Nanobody design against a calcineurin-like phosphoesterase

The target was the calcineurin-like phosphoesterase domain-containing protein from Actinomycetes bacterium.

Target sequence: MIAIISDIHSNIQALKAVLKELEGVDEIWSLGDLVGYGPNPNEVIDILKGKLSISLAGNHDKGAIGKIDMSDFTKDAAQAIFFTQKELSSENKRYLEELPTTQTSKRFTLAHGAPGENEWEYILSYESALYNFDQFKTPWCFVGHTHLPVVFSKKAPHVLVPQEDEAIKLDSADKLIINPGSVGQPRDGIAKSSYALLDEKKNEFVLKRVDYDISATQEAMEKRGLPKNLIERLSMGL

Starting nanobody, numbered sequentially along the chain: QVQLVETGGGLVQPGGSLRLSCTASGFTYFIPIITWYRQAPGKQRELVAVINLYRGYTNYTDSVRGRFTISRDNTKNMVYLQMNSLKPEDTAVYYCNVVGNDSWGQGTQVTVSS

Backbone model:
């Protein structure tokens, strides 16, 4: 059993709620954006060190170590990244610097945004997914970045939104691009942490949603002076 | 390419009601999450309501909870914002948008005044 997590965004309350559900899983894979937006970047990195079999860097992780142009971010996102740059310990900056942006494991390609040259692309539409099916060799690809749980199938030309607790079969004859949603900042209108469980023996995955202490996260963000829009959106799932 | 058109604004007395409509074209290839925002003169645009069209899940900012209802027409790509018990503080230009879209429509003016 493998847990797939993504877009944790310094939300230690959300991460702790998810990790409590992962007791007994064999591996944890992170698709990146461990930091950014949220109030607890060191705490998120500290709790995850030594627990991740795969850990990718996302664009916010790169921003936090000064390796991405800040003009690529909204004003509020950039302000949160500047906070994160000041907050991160030297040890945790080094941890982020060492993370790859893509990895292949078994029959899966993993990327934060997209598997192709435009690595920070938001795969938000079937047209974008069609282009990206040609950008990886494995049958299946996990991506994050959009904070939206979604499945794109090469055989079925429409967007599939996975149901919570419903098993989705992985057929090697059907290329899939799969997004497990966001642990720390869901954007699908559901204010609950999102992640996936992959069962390799059954070749299936299941989307999961977990309640977390949103108010505690919002209070921590207020104390740190993070942008008000980033605080308010958490309780709306945006 | 998403095109969003907001309609249904107008002048209404305090305590009155309006229904705003959001019509989208090019929407079928996007994840169907629609958000209403509003912007009062001299203020920043603020979130009002959200609907996940695939699941019908809705949420609201605290200032409108219990007074506003976001919904969809199951037969069309239309989303509504039903605004009841309107207050002068609700006066604003109202916008809808789809998640991931950076372009804004012209909006629709709502004015609550006696």
């Amino acid at each position: 059993m493998i847990a797939i997590i993504s877009d944790i965004h310094s939300n230690i309350q959300a991460l702790k709620a998810v990790l409590k559900e992962l007791e007994g899983v064999d591996e944890i894979w992170s698709l990146g954006d461990l930091v950014g937006y949220g109030p607890n970047p060191n705490e998120v990195i500290d709790i995850l060190k030594g627990k991740l079999s795969i850990s990718l860097a996302g664009n916010h992780d790169k921003g936090a170590i000064g390796k991405i142009d800040m003009s690529d971010f909204t004003k509020d996102a950039a302000q949160a990244i500047f906070f994160t740059q000041k907050e991160l310990s030297s040890e945790n900056k080094r941890y982020l610097e060492e993370l790859p942006t893509t990895q292949t494991s078994k029959r899966f390609t993993l990327a934060h945004g997209a598997p192709g040259e435009n690595e920070w692309e938001y795969i938000l539409s079937y047209e974008s997914a069609l282009y990206n099916f040609d950008q990886f060799k494995t049958p299946w690809c996990f991506v994050g970045h959009t904070h939206l749980p979604v499945v794109f199938s090469k055989k079925a030309p429409h967007v599939l939104v996975p149901q919570e607790d419903e098993a989705i079969k992985l057929d090697s004859a059907d290329k899939l691009i799969i997004n497990p949603g966001s642990v720390g900042q869901p954007r699908d209108g559901i204010a609950k942490s999102s992640y996936a469980l992959l069962d390799e023996k059954k070749n299936e995955f299941v989307l999961k949603r977990v309640d977390y202490d949103i108010s505690a996260t919002q209070e921590a963000m207020e104390k740190r002076g993070l942008p008000k829009n980033l605080i308010e959106r958490l309780s709306m799932g945006l | 390419q998403v095109q969003l058109v907001e309609t249904g604004g107008g002048l209404v007395q305090p305590g009155g009601s309006l229904r705003l409509s959001c019509t989208a074209s090019g929407f079928t290839y996007f994840i169907p999450i629609i958000t209403w925002y509003r912007q009062a003169p001299g203020k920043q645009r603020e979130l009002v309501a959200v609907i996940n069209l695939y699941r019908g899940y809705t949420n609201y900012t605290d200032s409108v909870r219990g007074r506003f209802t976001i919904s969809r027409d199951n037969t069309k790509n239309m989303v509504y914002l039903q605004m009841n018990s309107l207050k002068p503080e609700d006066t604003a230009v109202y916008y809808c948008n789809v998640v991931g879209n950076d372009s804004w429509g012209q909006g629709t003016q709502v004015t609550v005044s006696s």

All structures and changes in binding described here were computed predictions, not laboratory measurements.

The first round changed the nanobody's Thr35 to Asn in CDR1, where the threonine only grazed target Leu238. The mutation was predicted to be deleterious, and the starting design remained the reference, the running best against which each round was compared. The mutant could not be placed on the target with confidence; a more polar amide may have been a poor neighbor for the leucine.

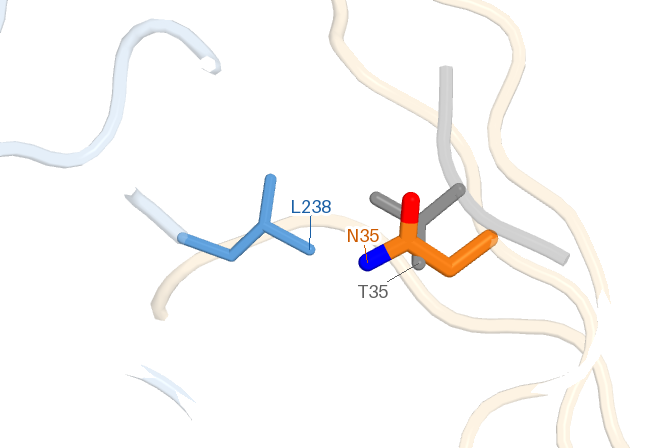
Thr35 to Asn near target Leu238, with the old side chain in gray, the new one in orange and target residues in blue. In every panel, a dashed line is a polar contact in that particular model; some don't hold up in repeat predictions, and the text doesn't count them.

Round two changed Tyr29 to Gln, also in CDR1. The tyrosine lay against target Tyr126, and their backbones shared a hydrogen bond. The prediction was neutral, so the reference was kept. Gln29 lost the packing but held the backbone bond, suggesting that the ring mattered little in this pose. Elsewhere, binder Tyr54 gained contact with target Gln163, and binder Arg55 lost its hydrogen bond to the backbone of target Pro162.

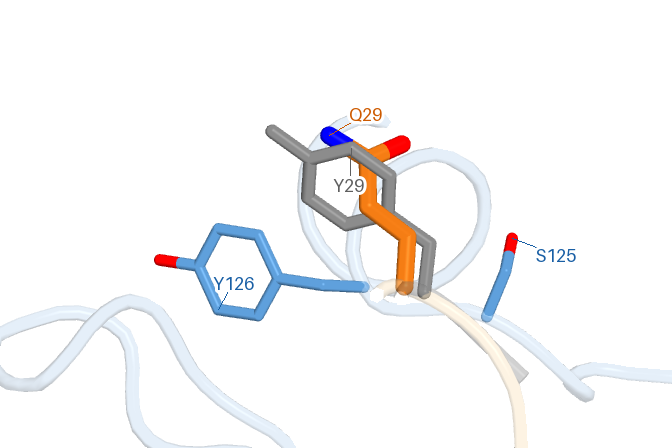
Tyr29 to Gln, with target Ser125 and Tyr126.

Round three changed Asn52 to Asp in CDR2, where the asparagine was hydrogen-bonded to the backbone of target Asp188. This was predicted to be deleterious and was dropped. No reliable pose emerged. Aspartate has nearly the same shape, but it lacks the amide hydrogen-bond donor and brings a negative charge near an acidic residue, either of which could have been responsible.

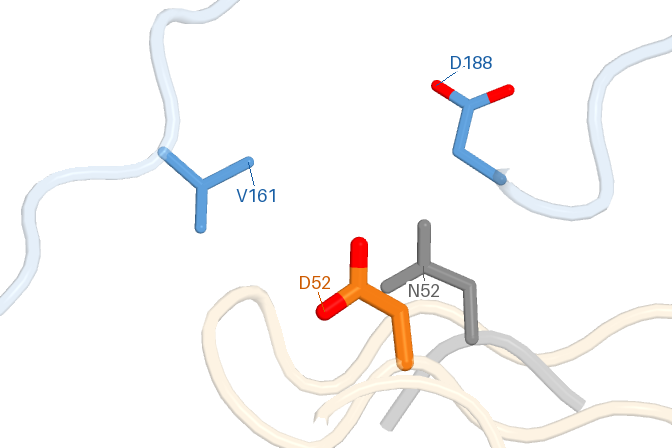
Asn52 to Asp, with target Val161 and Asp188.

In round four, the same partner of the target's Asp188 backbone was mutated again, Asn52 to Glu. A deleterious effect was predicted, and asparagine stayed. The binding mode was again uncertain, and a longer acid presumably could not replace the donor either.

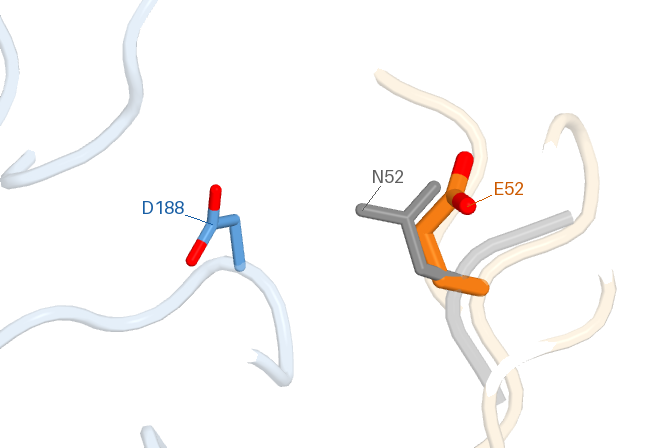
Asn52 to Glu, with target Asp188.

Round five changed Tyr29 to His, replacing the ring that rested on target Tyr126. The mutation was predicted to be neutral and was not carried forward. His29 preserved both the packing and the backbone bond, and added packing and a hydrogen bond with target Glu127. Binder Tyr54 and Arg55 changed contacts as in round two. The extra contacts brought no net gain, consistent with a tolerant position in this pose.

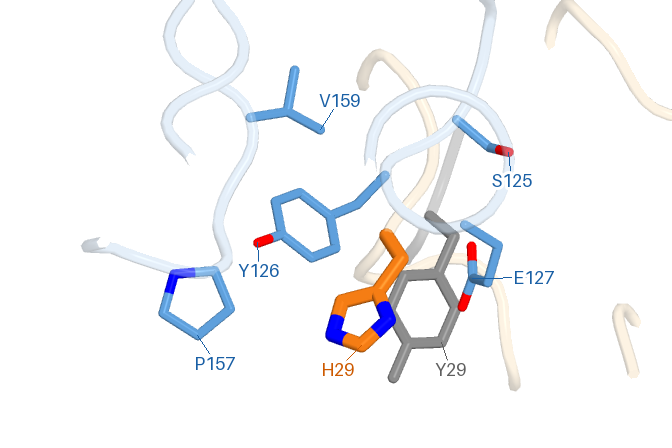
Tyr29 to His, with nearby target residues including Tyr126 and Glu127.

Round six changed Tyr57 to Lys in CDR2, where the tyrosine leaned on target Ile190. The predicted effect was neutral, leaving the reference unchanged. Lys57 found no lasting partner, and binder Arg55 again lost its bond to target Pro162. Neither lost contact seemed essential.

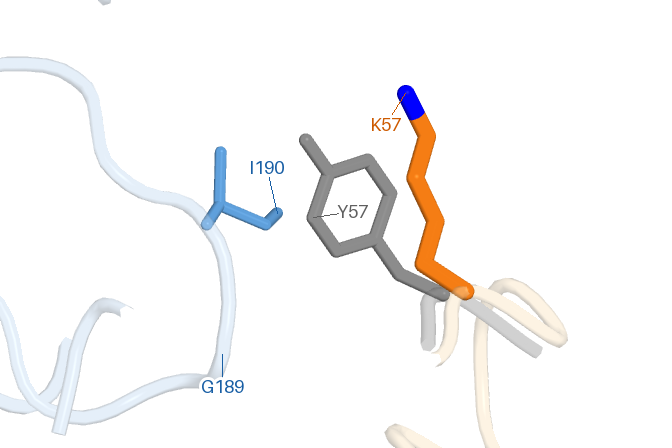
Tyr57 to Lys, with target Gly189 and Ile190.

Round seven changed Asn52 to Lys, once more replacing the residue bonded to the backbone of target Asp188. It was predicted to be deleterious and was discarded, with no dependable pose to inspect. Since both charges had now fared poorly, repulsion alone could not explain the pattern. The site more likely needed the size and hydrogen-bonding geometry of a short, neutral amide.

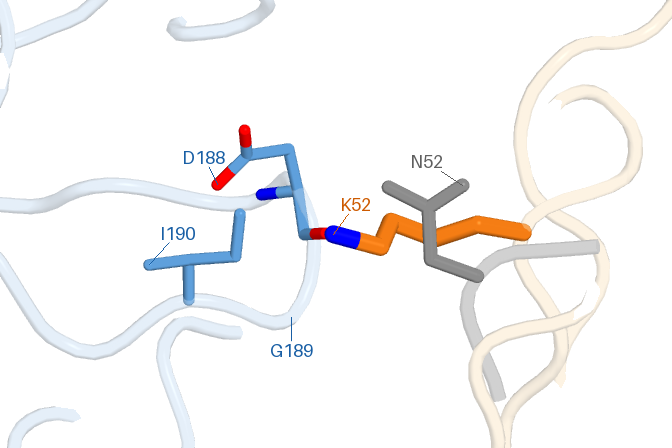
Asn52 to Lys, with target Asp188, Gly189 and Ile190.

Round eight changed Gly100 to Tyr in CDR3, where the glycine had only brushed target Leu124. The mutation was predicted to be strongly beneficial, and this design became the reference. Tyr100 packed against target Tyr122, Leu124, Thr146 and Arg187, and hydrogen-bonded to the backbone of Thr146. It probably filled space that glycine had left empty, burying a broad ring while satisfying a polar group.

CDR1 also rearranged, which may have contributed. Binder Tyr29 gave up its backbone bond to target Tyr126 and settled against target Leu124. Binder Phe30 formed a backbone-to-backbone bond with that leucine and packed on target Val159, while binder Ile31 left target Leu148 and Val150.

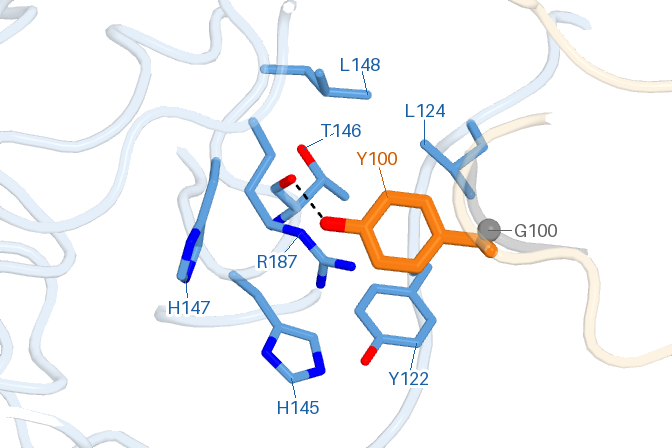
Gly100 to Tyr, with surrounding target residues including Tyr122, Leu124, Thr146 and Arg187.

Round nine changed Tyr54 to Val in CDR2, where the ring sat against target Val161. This was predicted to be beneficial, and the reference now carried both Val54 and Tyr100. Val54 touched the same target valine, so the contacts did not explain the gain. A compact hydrophobic side chain may simply have been easier to accommodate.

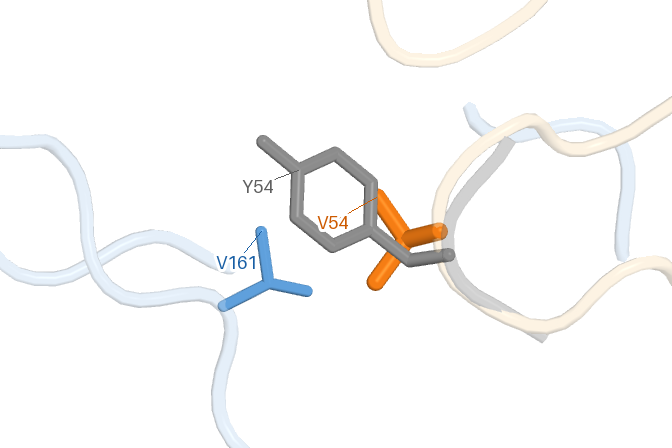
Tyr54 to Val, with target Val161.

Round ten changed Thr28 to Gly in CDR1, at a residue in only faint contact with target Ser125. The prediction was deleterious, and threonine was retained. Gly28 made the same faint contact, offering no direct explanation, though glycine's flexibility may have loosened the loop.

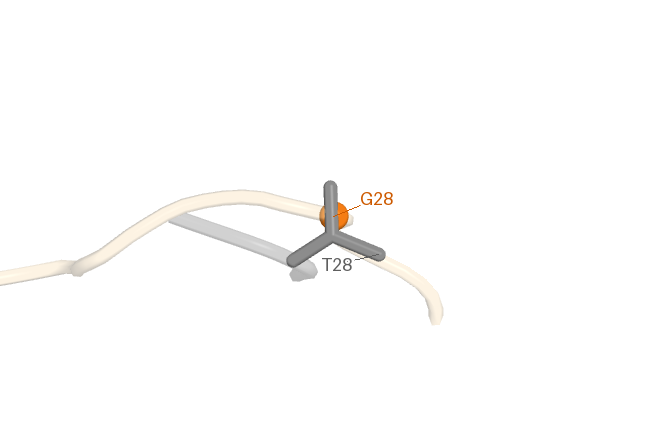
Thr28 to Gly, with no target residue close enough to be drawn.

Round eleven changed Tyr29 to Leu, with the tyrosine now resting on target Leu124. The mutation was predicted to be strongly deleterious and was rejected. Leu29 scarcely reached target Leu124 and Ser125, and binder Pro32 lost its packing on target Leu148. Glutamine and histidine had been tolerated here, but before Tyr100 rearranged CDR1. The ring may have become important in the new pose, or branched leucine may have suited the loop especially badly.

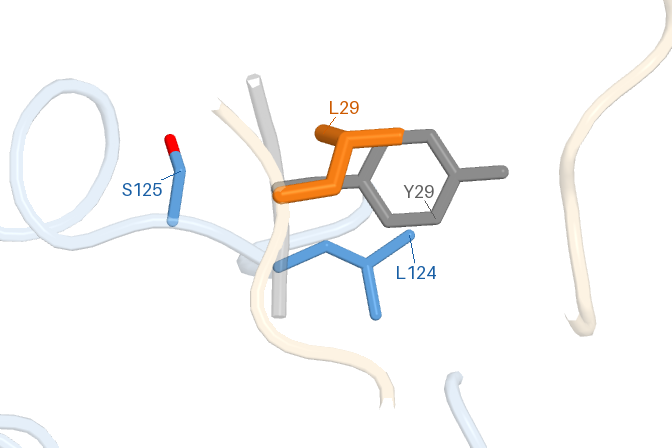
Tyr29 to Leu, with target Leu124 and Ser125.

Round twelve changed Ile33 to Val in CDR1, where the isoleucine pressed against target Asp188. A beneficial effect was predicted, and Val33 joined the reference. The valine kept that contact and added one with target Leu238, which binder Thr35 now packed against too. Removing one carbon probably let this face of the nanobody sit closer to the leucine.

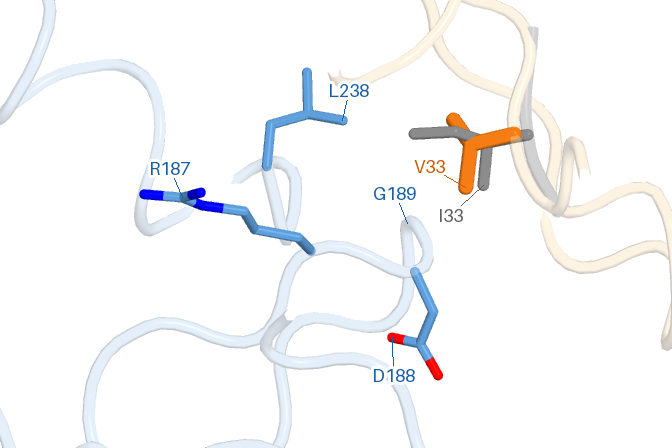
Ile33 to Val, with nearby target residues including Asp188 and Leu238.

Round thirteen changed Arg55 to Gln in CDR2. By this stage the arginine was hydrogen-bonded to the backbone of target Val161 and lay against target Gln163. The mutation was predicted to be neutral, and the reference stood. Gln55 only skimmed target Val161, Pro162, Gln163 and Ile190, implying that the arginine's contacts had added little.

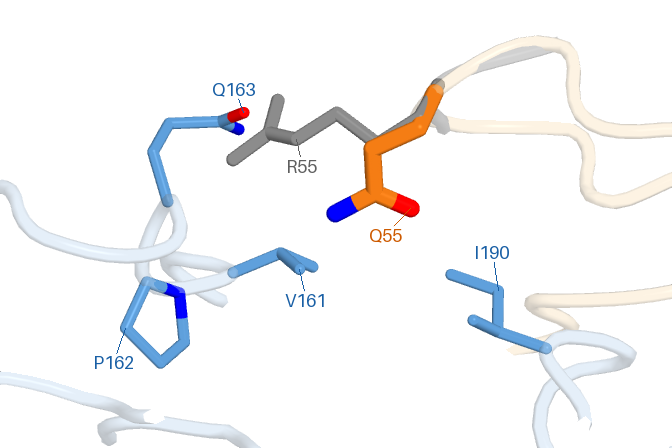
Arg55 to Gln, with target Val161, Pro162, Gln163 and Ile190.

Round fourteen tried Thr28 to Gly on the reference containing Val33, where the threonine still just grazed target Ser125. It was predicted to be deleterious and was not kept. Gly28 formed a backbone-to-backbone bond with target Tyr126, and binder Phe30 gained packing on target Leu148. However, binder Tyr29 left target Leu124, and binder Arg55 lost its bond to target Val161. Both glycine results fitted the idea that threonine helped hold CDR1 in shape.

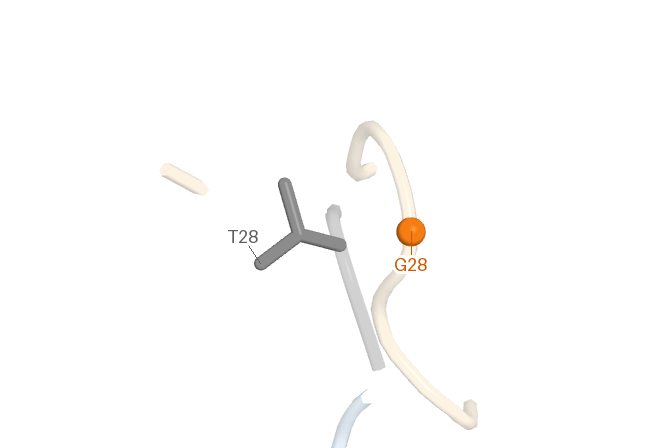
Thr28 to Gly, with the old binder laid onto the new pose and no target residue close enough to be drawn.

The best design came from round twelve and combined Ile33 to Val, Tyr54 to Val and Gly100 to Tyr. Together these were predicted to be strongly beneficial relative to the start, and the interface was modelled with confidence.

Final sequence: QVQLVETGGGLVQPGGSLRLSCTASGFTYFIPVITWYRQAPGKQRELVAVINLVRGYTNYTDSVRGRFTISRDNTKNMVYLQMNSLKPEDTAVYYCNVVYNDSWGQGTQVTVSS

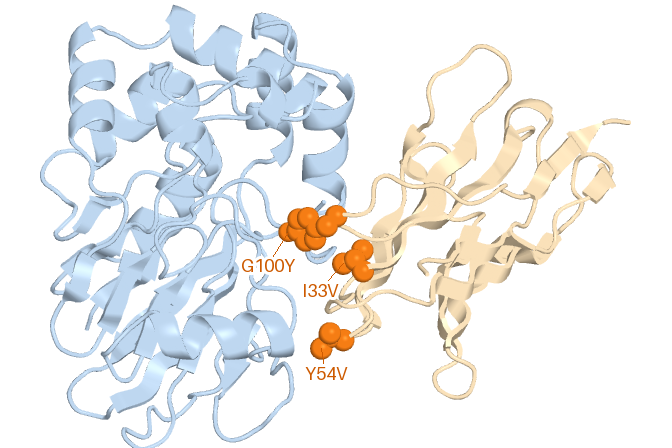
The whole final complex, with the target in pale blue, the binder in pale orange and the side chains that differ from the start as orange spheres.

Overall, the predictions favored a tyrosine at binder position 100, packed among target Tyr122, Leu124, Thr146 and Arg187, and a neutral asparagine at 52, bonded to the backbone of target Asp188. In CDR1 they favored keeping Thr28 and Tyr29, with Tyr29 against target Leu124. Compact valines were preferred to bulkier residues at binder position 33, facing target Asp188 and Leu238, and at 54, facing target Val161.

Binder Phe30 and Pro32 covered the target's hydrophobic Leu148, Val150, Val159 and Val161. Binder Leu47 and Val50 met target Met236 and Leu238, and binder Asn59 bonded to the backbone of target Ser235, though none of these five positions was varied. Binder positions 55 and 57 each tolerated the one substitution tried. The predictions argued against a charge at 52, asparagine at 35, glycine at 28 and, with Tyr100 in place, leucine at 29.